An aspartate near the C-terminus stands out in this site on a bacterial DUF167 domain-containing protein, offering a negative charge beside a patch of hydrophobic side chains. The binder is a nanobody, numbered sequentially along its chain rather than by an antibody scheme. All structures and binding effects here are computed by a model, not measured.

Target: MLTIKVKVLTNTKEESIEQLSSGEYKIKTRSKPISGDANCSVIRIISKHFKVKERDISIKIGQRSNSKIVQIEDGIEK

Starting nanobody: DVQLQASGGGSVQAGGSLRLSCVASQNPSIFPLMGWYRQVPGSQRERVALIIDDSASYAGSVEGRFTISRDNAKNSIYLQMNNLKPEDSAVYYCRAVNGKVYWGQGTQVTVSS

Backbone model:
Amino acid sequence: MLTIKVKVLTNTKEESIEQLSSGEYKIKTRSKPISGDANCSVIRIISKHFKVKERDISIKIGQRSNSKIVQIEDGIEK
Amino acid sequence: DVQLQASGGGSVQAGGSLRLSCVASQNPSIFPLMGWYRQVPGSQRERVALIIDDSASYAGSVEGRFTISRDNAKNSIYLQMNNLKPEDSAVYYCRAVNGKVYWGQGTQVTVSS
Repeated sequence: MLTIKVKVLTNTKEESIEQLSSGEYKIKTRSKPISGDANCSVIRIISKHFKVKERDISIKIGQRSNSKIVQIEDGIEK
Repeated sequence: DVQLQASGGGSVQAGGSLRLSCVASQNPSIFPLMGWYRQVPGSQRERVALIIDDSASYAGSVEGRFTISRDNAKNSIYLQMNNLKPEDSAVYYCRAVNGKVYWGQGTQVTVSS
């Protein structure tokens, strides 16, 4: 599985993802800060950007933080 | 539909090097997530290396010895395998993800002592 670092800016007018450096991304979400909606939105944005299923994305560290460690699984157990 | 063609396998002595190639042949679309996997008969396929954009992740057993890279212009990924060991012997498969999972056919790597 692959690990990325994500910096989240909540409560924005537009949603986006941009790469800051190797393995590090900035995500803007309309969702409110530190909520289940924000985490779900982060997963959805990552899923769309990398074209991976949401079920293969998990937030391992920082569920209640704007600085998150996210794992992306490869689905090999199929 | 997408076809992945893996090549570059062969037989080498321990300590040797090989470079595997995987080409997506049907569509020039970029796959954000690609990787190399390997399988020994009787075992499950194991992840060797993943690449997402320009970030790579490796299995602990190959870190420092293997390097995954990509060339988006050629729609290809590569696996440079250095300091090969007999336990690296396996069929190597490339994999790409774009909403669906695509596998290459596999290329045999055999490392003899």

At the start, the binder's framework residue Arg47 forms a salt bridge with that aspartate, target Asp74, while CDR2 covers target Met1, Leu2 and Phe50. Each step alters the best design so far, and its substitutions are kept only if predicted binding improves.

Problem: Binder Val97, in CDR3, rests against target Val52. What does p.Val97Phe do?

Solution: Predicted affinity falls, and the model finds no reliable binding arrangement. The aromatic ring may be too large for the space valine fills.

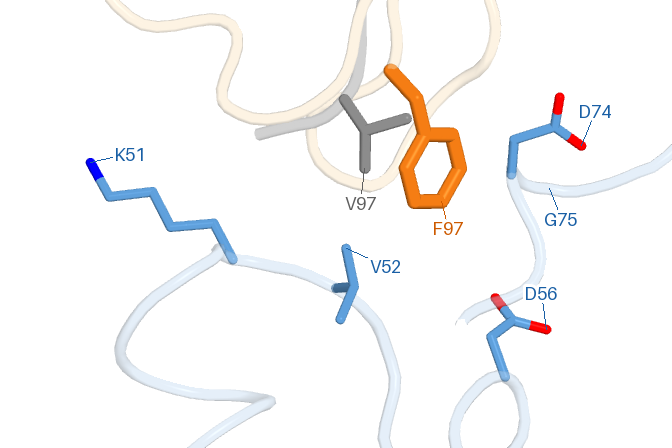
p.Val97Phe near target Lys51, Val52 and Asp74, with the old side chain gray, the new one orange and target residues blue. The close-ups each come from a single predicted structure, whose polar contacts are dashed; the text goes by what most predictions agree on, which may be fewer bonds.

Problem: In CDR2, Asp53 hydrogen-bonds to target Tyr25, and Asp54 to target Gln19. How do p.Asp53Gly and p.Asp54Asn fare together?

Solution: The pair is predicted to improve binding and is kept. Both new residues only graze the target near Ser22, but the nanobody shifts, bringing its Pro32 against target Tyr25 and His49 and its Leu33 against Phe50. This new seating may outweigh the hydrogen bonds lost.

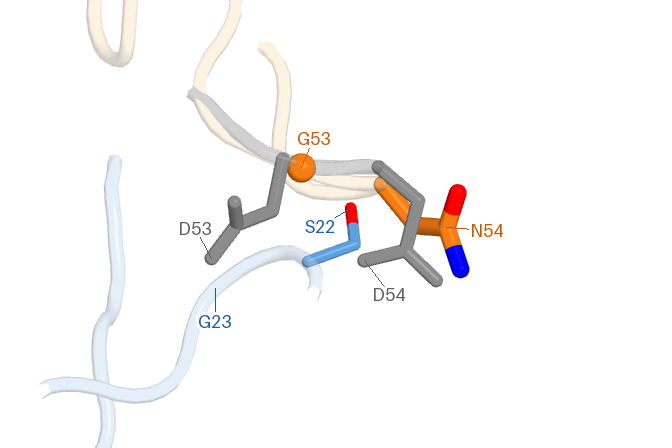
p.Asp53Gly and p.Asp54Asn near target Ser22 and Gly23, with the old binder overlaid on the new pose.

Problem: Ser55 in CDR2 hydrogen-bonds to the backbone of target Met1 and Thr3, while Lys100 in CDR3 brushes target Lys51. What follows from p.Ser55Arg with p.Lys100Ser?

Solution: The nanobody is much less likely to bind, by the model, and has no dependable placement. Either substitution could be responsible.

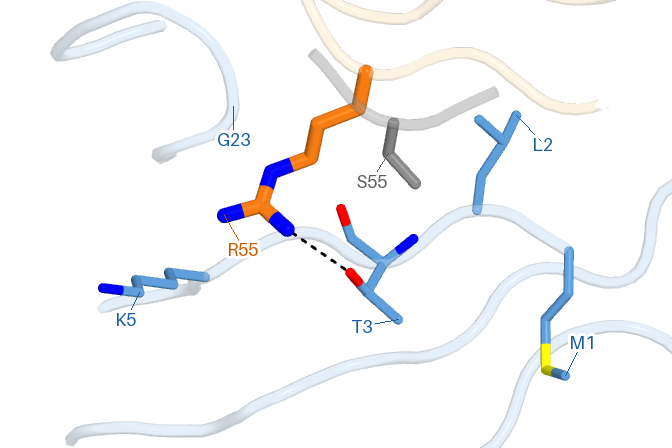
p.Ser55Arg near target Met1, Leu2, Thr3 and Lys5.

Problem: Ser57 in CDR2 lies against target Met1 and Leu2 and hydrogen-bonds to Asp74. Arg95 in CDR3 skims target Lys51, Ile76 and Glu77. What happens with p.Ser57Gly and p.Arg95Lys?

Solution: Predicted affinity falls, and the docking becomes uncertain. Serine's hydrogen bond may matter in this design.

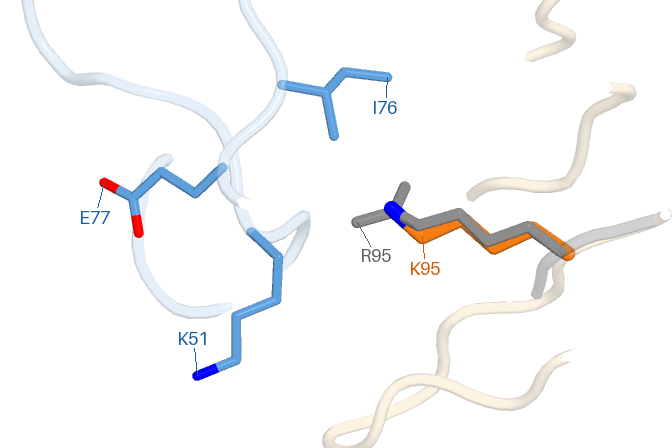
p.Arg95Lys near target Lys51, Ile76 and Glu77, overlaid on the earlier pose.

Problem: Ser29 in CDR1 lightly contacts target Gln19, and Leu50 in CDR2 presses against target Leu2 and Ile76. What is the effect of p.Ser29Ile with p.Leu50Asn?

Solution: These substitutions are predicted to impair binding, leaving no trustworthy complex. Polar asparagine probably suits those greasy neighbours poorly, though its effect is not isolated.

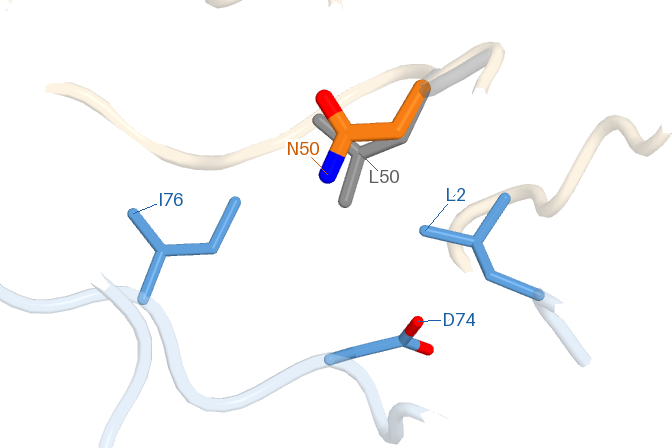
p.Leu50Asn near target Leu2, Asp74 and Ile76, overlaid on the earlier pose.

Problem: Binder Ser57 still contacts target Met1, Leu2 and Asp74, and Val101 in CDR3 leans on target Lys51. How does p.Ser57Gly fare with p.Val101Thr?

Solution: Predicted affinity falls sharply, and the model cannot place the binder reliably. Besides the loss of serine's contacts, threonine's hydroxyl may be a poor partner for the lysine's hydrocarbon stem.

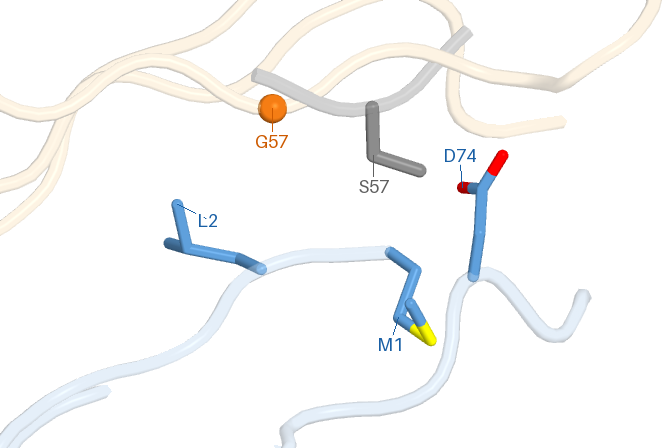
p.Ser57Gly near target Met1, Leu2 and Asp74.

Problem: Pro32 in CDR1 sits against target Tyr25, His49 and Phe50. What does p.Pro32His change?

Solution: Predicted affinity holds about level, so proline stays. Histidine keeps those contacts and hydrogen-bonds to target Gln19 and Tyr25, but binder Ser55 and Gly99 lose bonds to the target backbone. Gains and losses may cancel.

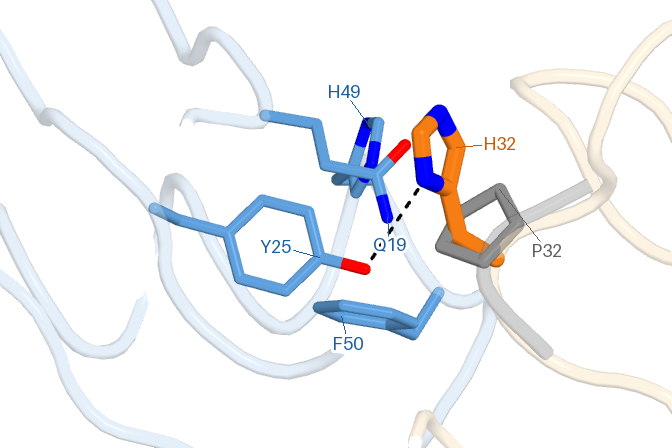
p.Pro32His among target Gln19, Tyr25, His49 and Phe50.

Problem: Binder Pro32 has the same aromatic neighbours, and Asn54 just reaches target Ser22. What comes of p.Pro32Ala with p.Asn54Asp?

Solution: By the model, this design is more likely to bind, and both substitutions carry forward. Ala32 retains target His49 and Phe50, while Asp54 makes no steady contact. The benefit may be indirect, as binder Arg47, Ala56 and Asn98 gain hydrogen bonds to target Asp74, Met1 and His49, respectively.

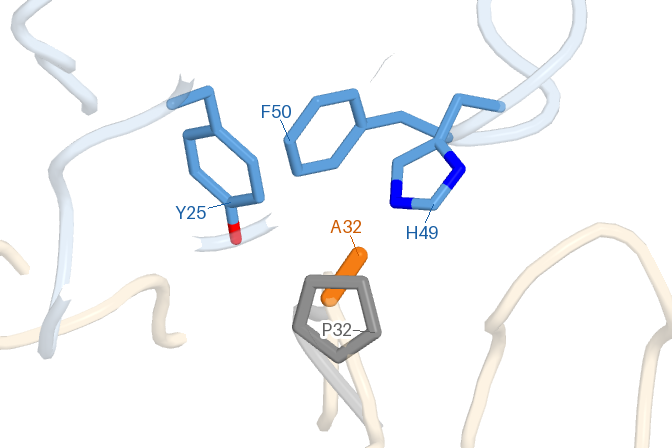
p.Pro32Ala near target Tyr25, His49 and Phe50.

Problem: Binder Ser57 now touches target Met1, Leu2 and Asp74 without a hydrogen bond, and Arg95 only brushes target Lys51. What do p.Ser57Gly and p.Arg95Lys do in this setting?

Solution: Predicted affinity rises, making this the best design so far. Gly57 grazes target Leu2, while Lys95 forms a salt bridge with target Asp74, to which binder Tyr37 also hydrogen-bonds. The same pair did poorly earlier, perhaps because serine then had a hydrogen bond to lose. A substitution's value depends on its surroundings.

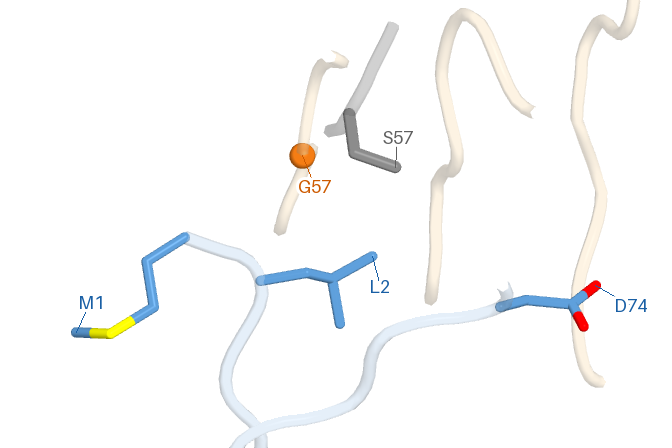
p.Ser57Gly beside target Met1, Leu2 and Asp74.

Problem: In CDR2, Gly53 lies lightly against target Ser22 and Gly23, and Ala56 against target Met1 and Leu2. What about p.Gly53His with p.Ala56Ser?

Solution: The pair is predicted to impair binding severely. His53 hydrogen-bonds to target Gln19 and Ser56 keeps alanine's faint contacts, but binder Asp54 loses its backbone bond to target Ser22. A side chain at 53 may distort the turn.

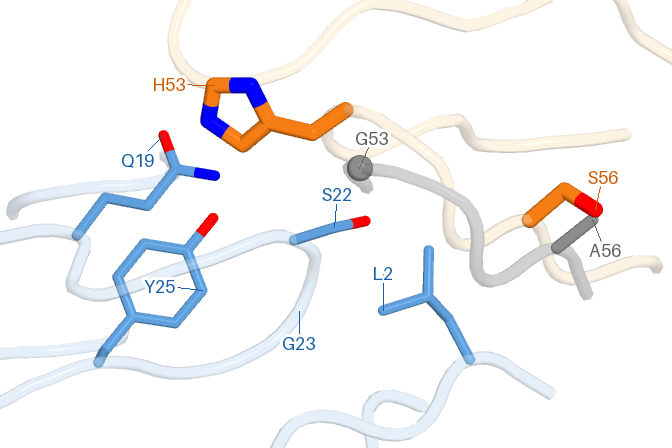
p.Gly53His and p.Ala56Ser near target Leu2, Gln19, Ser22 and Gly23.

Problem: Binder Ser55 hydrogen-bonds to the backbone of target Thr3. What does p.Ser55Arg do alone?

Solution: Predicted affinity rises, and arginine stays. It keeps that bond and lies along target Ile4 and Gly23, added contact that apparently outweighs the like charge of nearby target Lys5. Its earlier poor showing may reflect p.Lys100Ser or the different background.

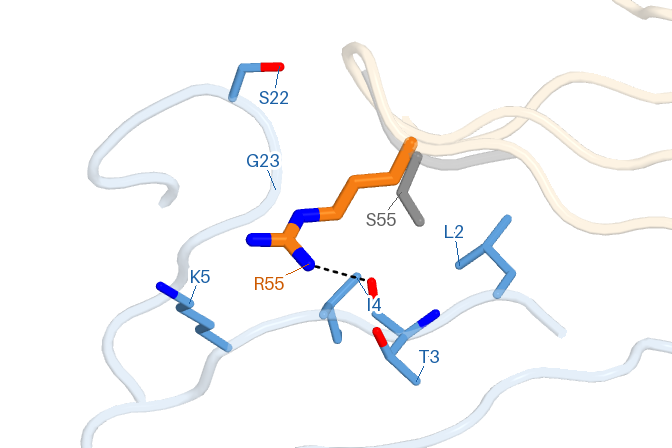
p.Ser55Arg near target Thr3, Ile4, Lys5 and Gly23.

Problem: Binder Leu50 now rests on target Glu73 and Asp74, and Gly57 skims target Met1 and Leu2. How do p.Leu50Ala and p.Gly57Ser fare?

Solution: Binding becomes far less likely, by the model, which settles on no convincing arrangement. Shortening leucine may leave a gap, although the returning serine could contribute.

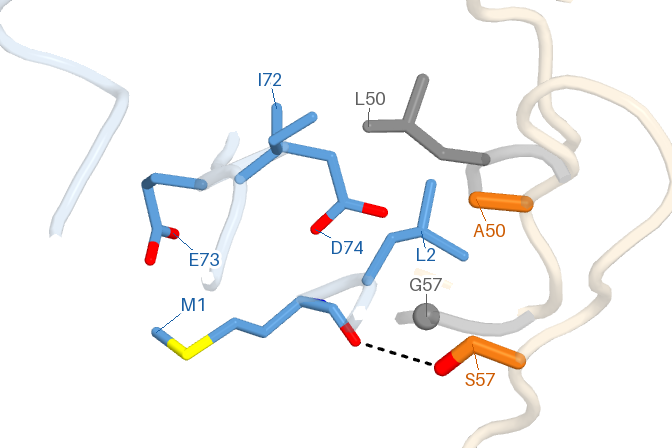
p.Leu50Ala and p.Gly57Ser near target Met1, Leu2, Glu73 and Asp74.

Problem: In CDR2, Ile52 nestles among target Leu2, Ile4, Tyr25 and Phe50, while Tyr58 grazes target Met1. What results from p.Ile52Ala with p.Tyr58Gln?

Solution: Together they are predicted to improve binding, and both are kept. Ala52 makes only faint contact with the hydrophobic patch, and Gln58 brushes target Met1 and Asp74. Binder Tyr37 switches its hydrogen bond from target Asp74 to Glu77, and binder Arg47 meets target Met1. This framework rearrangement may explain the gain.

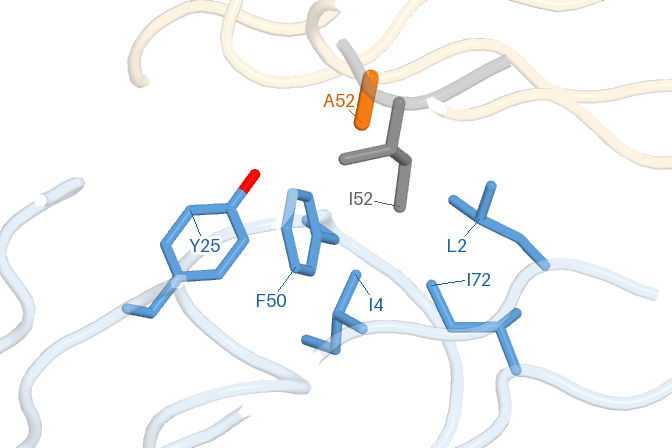
p.Ile52Ala among target Leu2, Ile4, Tyr25 and Phe50.

Problem: Binder Ala52 sits loosely by target Leu2, Gly23, Tyr25 and Phe50, and Gly99 in CDR3 just reaches target Lys51. What do p.Ala52Leu and p.Gly99Asn bring?

Solution: Predicted affinity falls steeply, with no credible docking. Leucine's shape may not fit where isoleucine did, or CDR3 may need glycine's flexibility.

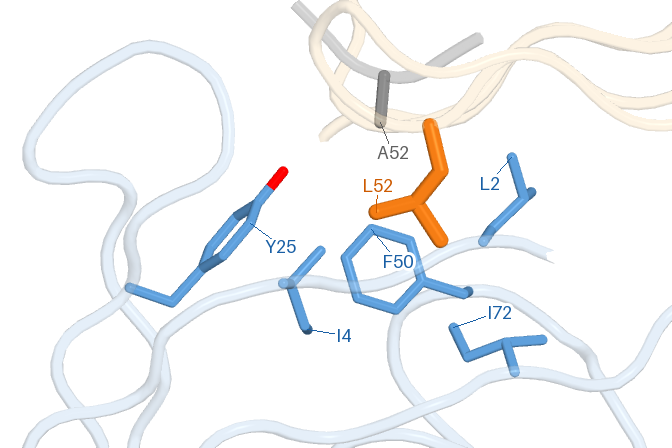
p.Ala52Leu among target Leu2, Ile4, Tyr25 and Phe50.

Problem: Binder Ala52 has the same loose contacts, and Ala56 brushes target Leu2. What happens with p.Ala52Ile and p.Ala56Thr?

Solution: The model rates this design more likely to bind, and both substitutions stay. Ile52 again fits against target Leu2, Ile4, Tyr25 and Phe50, while Thr56 lightly touches Met1 and Leu2. Binder Arg55 gains contact with target Leu2, Thr3 and Ile4. Refilling the hydrophobic patch probably helps, suggesting that the earlier gain did not come from alanine itself.

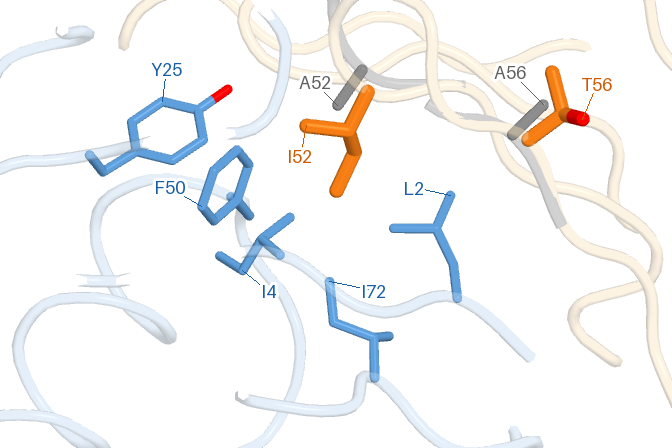
p.Ala52Ile and p.Ala56Thr near target Leu2, Ile4, Tyr25 and Phe50.

Problem: Binder Gln58 makes slight contact with target Met1 and Asp74. What does p.Gln58Lys do?

Solution: Lysine is predicted to impair binding. It keeps those slight contacts without forming a salt bridge, and binder Leu50 parts from target Ile72. The local contacts do not explain the decline.

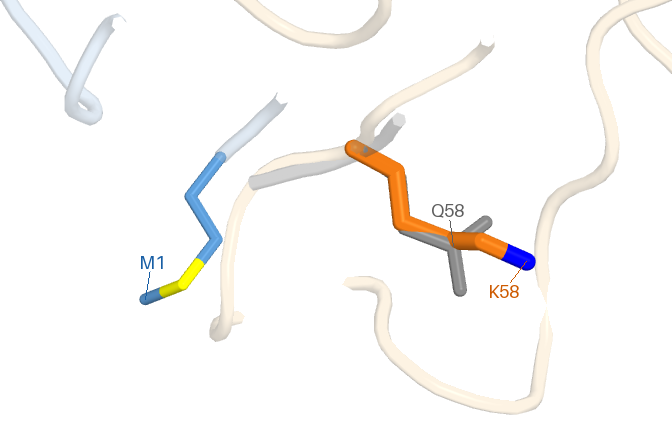
p.Gln58Lys beside target Met1.

Problem: Binder Gly53 grazes target Ser22. Binder Arg55 spans target Leu2, Ile4 and Gly23, near Lys5, and bonds to the Thr3 backbone. How do p.Gly53Val and p.Arg55Lys fare?

Solution: Predicted affinity falls a long way. Val53 only skims target Gln19 and Ser22, Lys55 retains just Gly23, and the framework loses contacts with target Gly75 and Glu77. Both a stiffer turn and the loss of arginine's broad contact could be responsible.

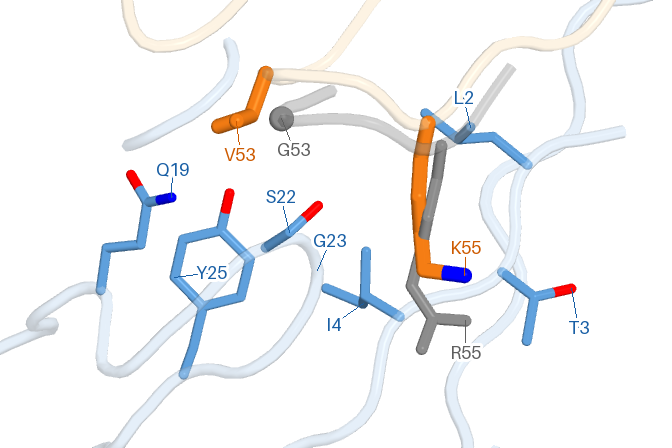
p.Gly53Val and p.Arg55Lys near target Leu2, Thr3, Ile4, Ser22 and Gly23.

The best design overall comes from the step combining p.Ala52Ile and p.Ala56Thr. It has a confidently modelled interface and far better predicted binding than the start, from which it differs by p.Pro32Ala, p.Asp53Gly, p.Ser55Arg, p.Ala56Thr, p.Ser57Gly, p.Tyr58Gln and p.Arg95Lys.

Final nanobody: DVQLQASGGGSVQAGGSLRLSCVASQNPSIFALMGWYRQVPGSQRERVALIIGDRTGQAGSVEGRFTISRDNAKNSIYLQMNNLKPEDSAVYYCKAVNGKVYWGQGTQVTVSS

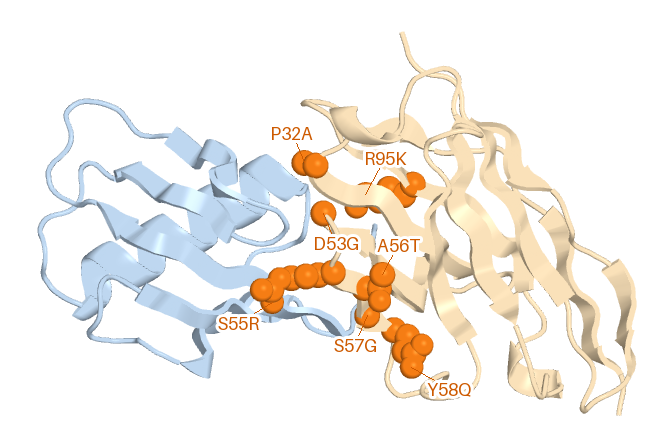
The final complex, with the target pale blue, the binder pale orange and side chains that differ from the start as orange spheres.

The predictions favor a hydrophobic centre: binder Ile52 against target Leu2, Ile4, Tyr25 and Phe50, Leu50 against target Met1 and Ile72, and Ala32, Leu33 and Val97 around target Phe50. Beside it, they favor a flexible Gly53 and a long Arg55 along the target's first strand. Positive charges suit the acidic residues, with binder Lys95 finally pairing with target Glu77 and binder Arg47 with target Asp56, while binder Tyr37, Arg45 and Trp103 hold the target's tail.

The predictions disfavor phenylalanine at binder position 97 and lysine at 58. Less certainly, because these come in paired substitutions, they argue against histidine or valine at 53, a small or polar residue at 50, leucine at 52 and lysine at 55.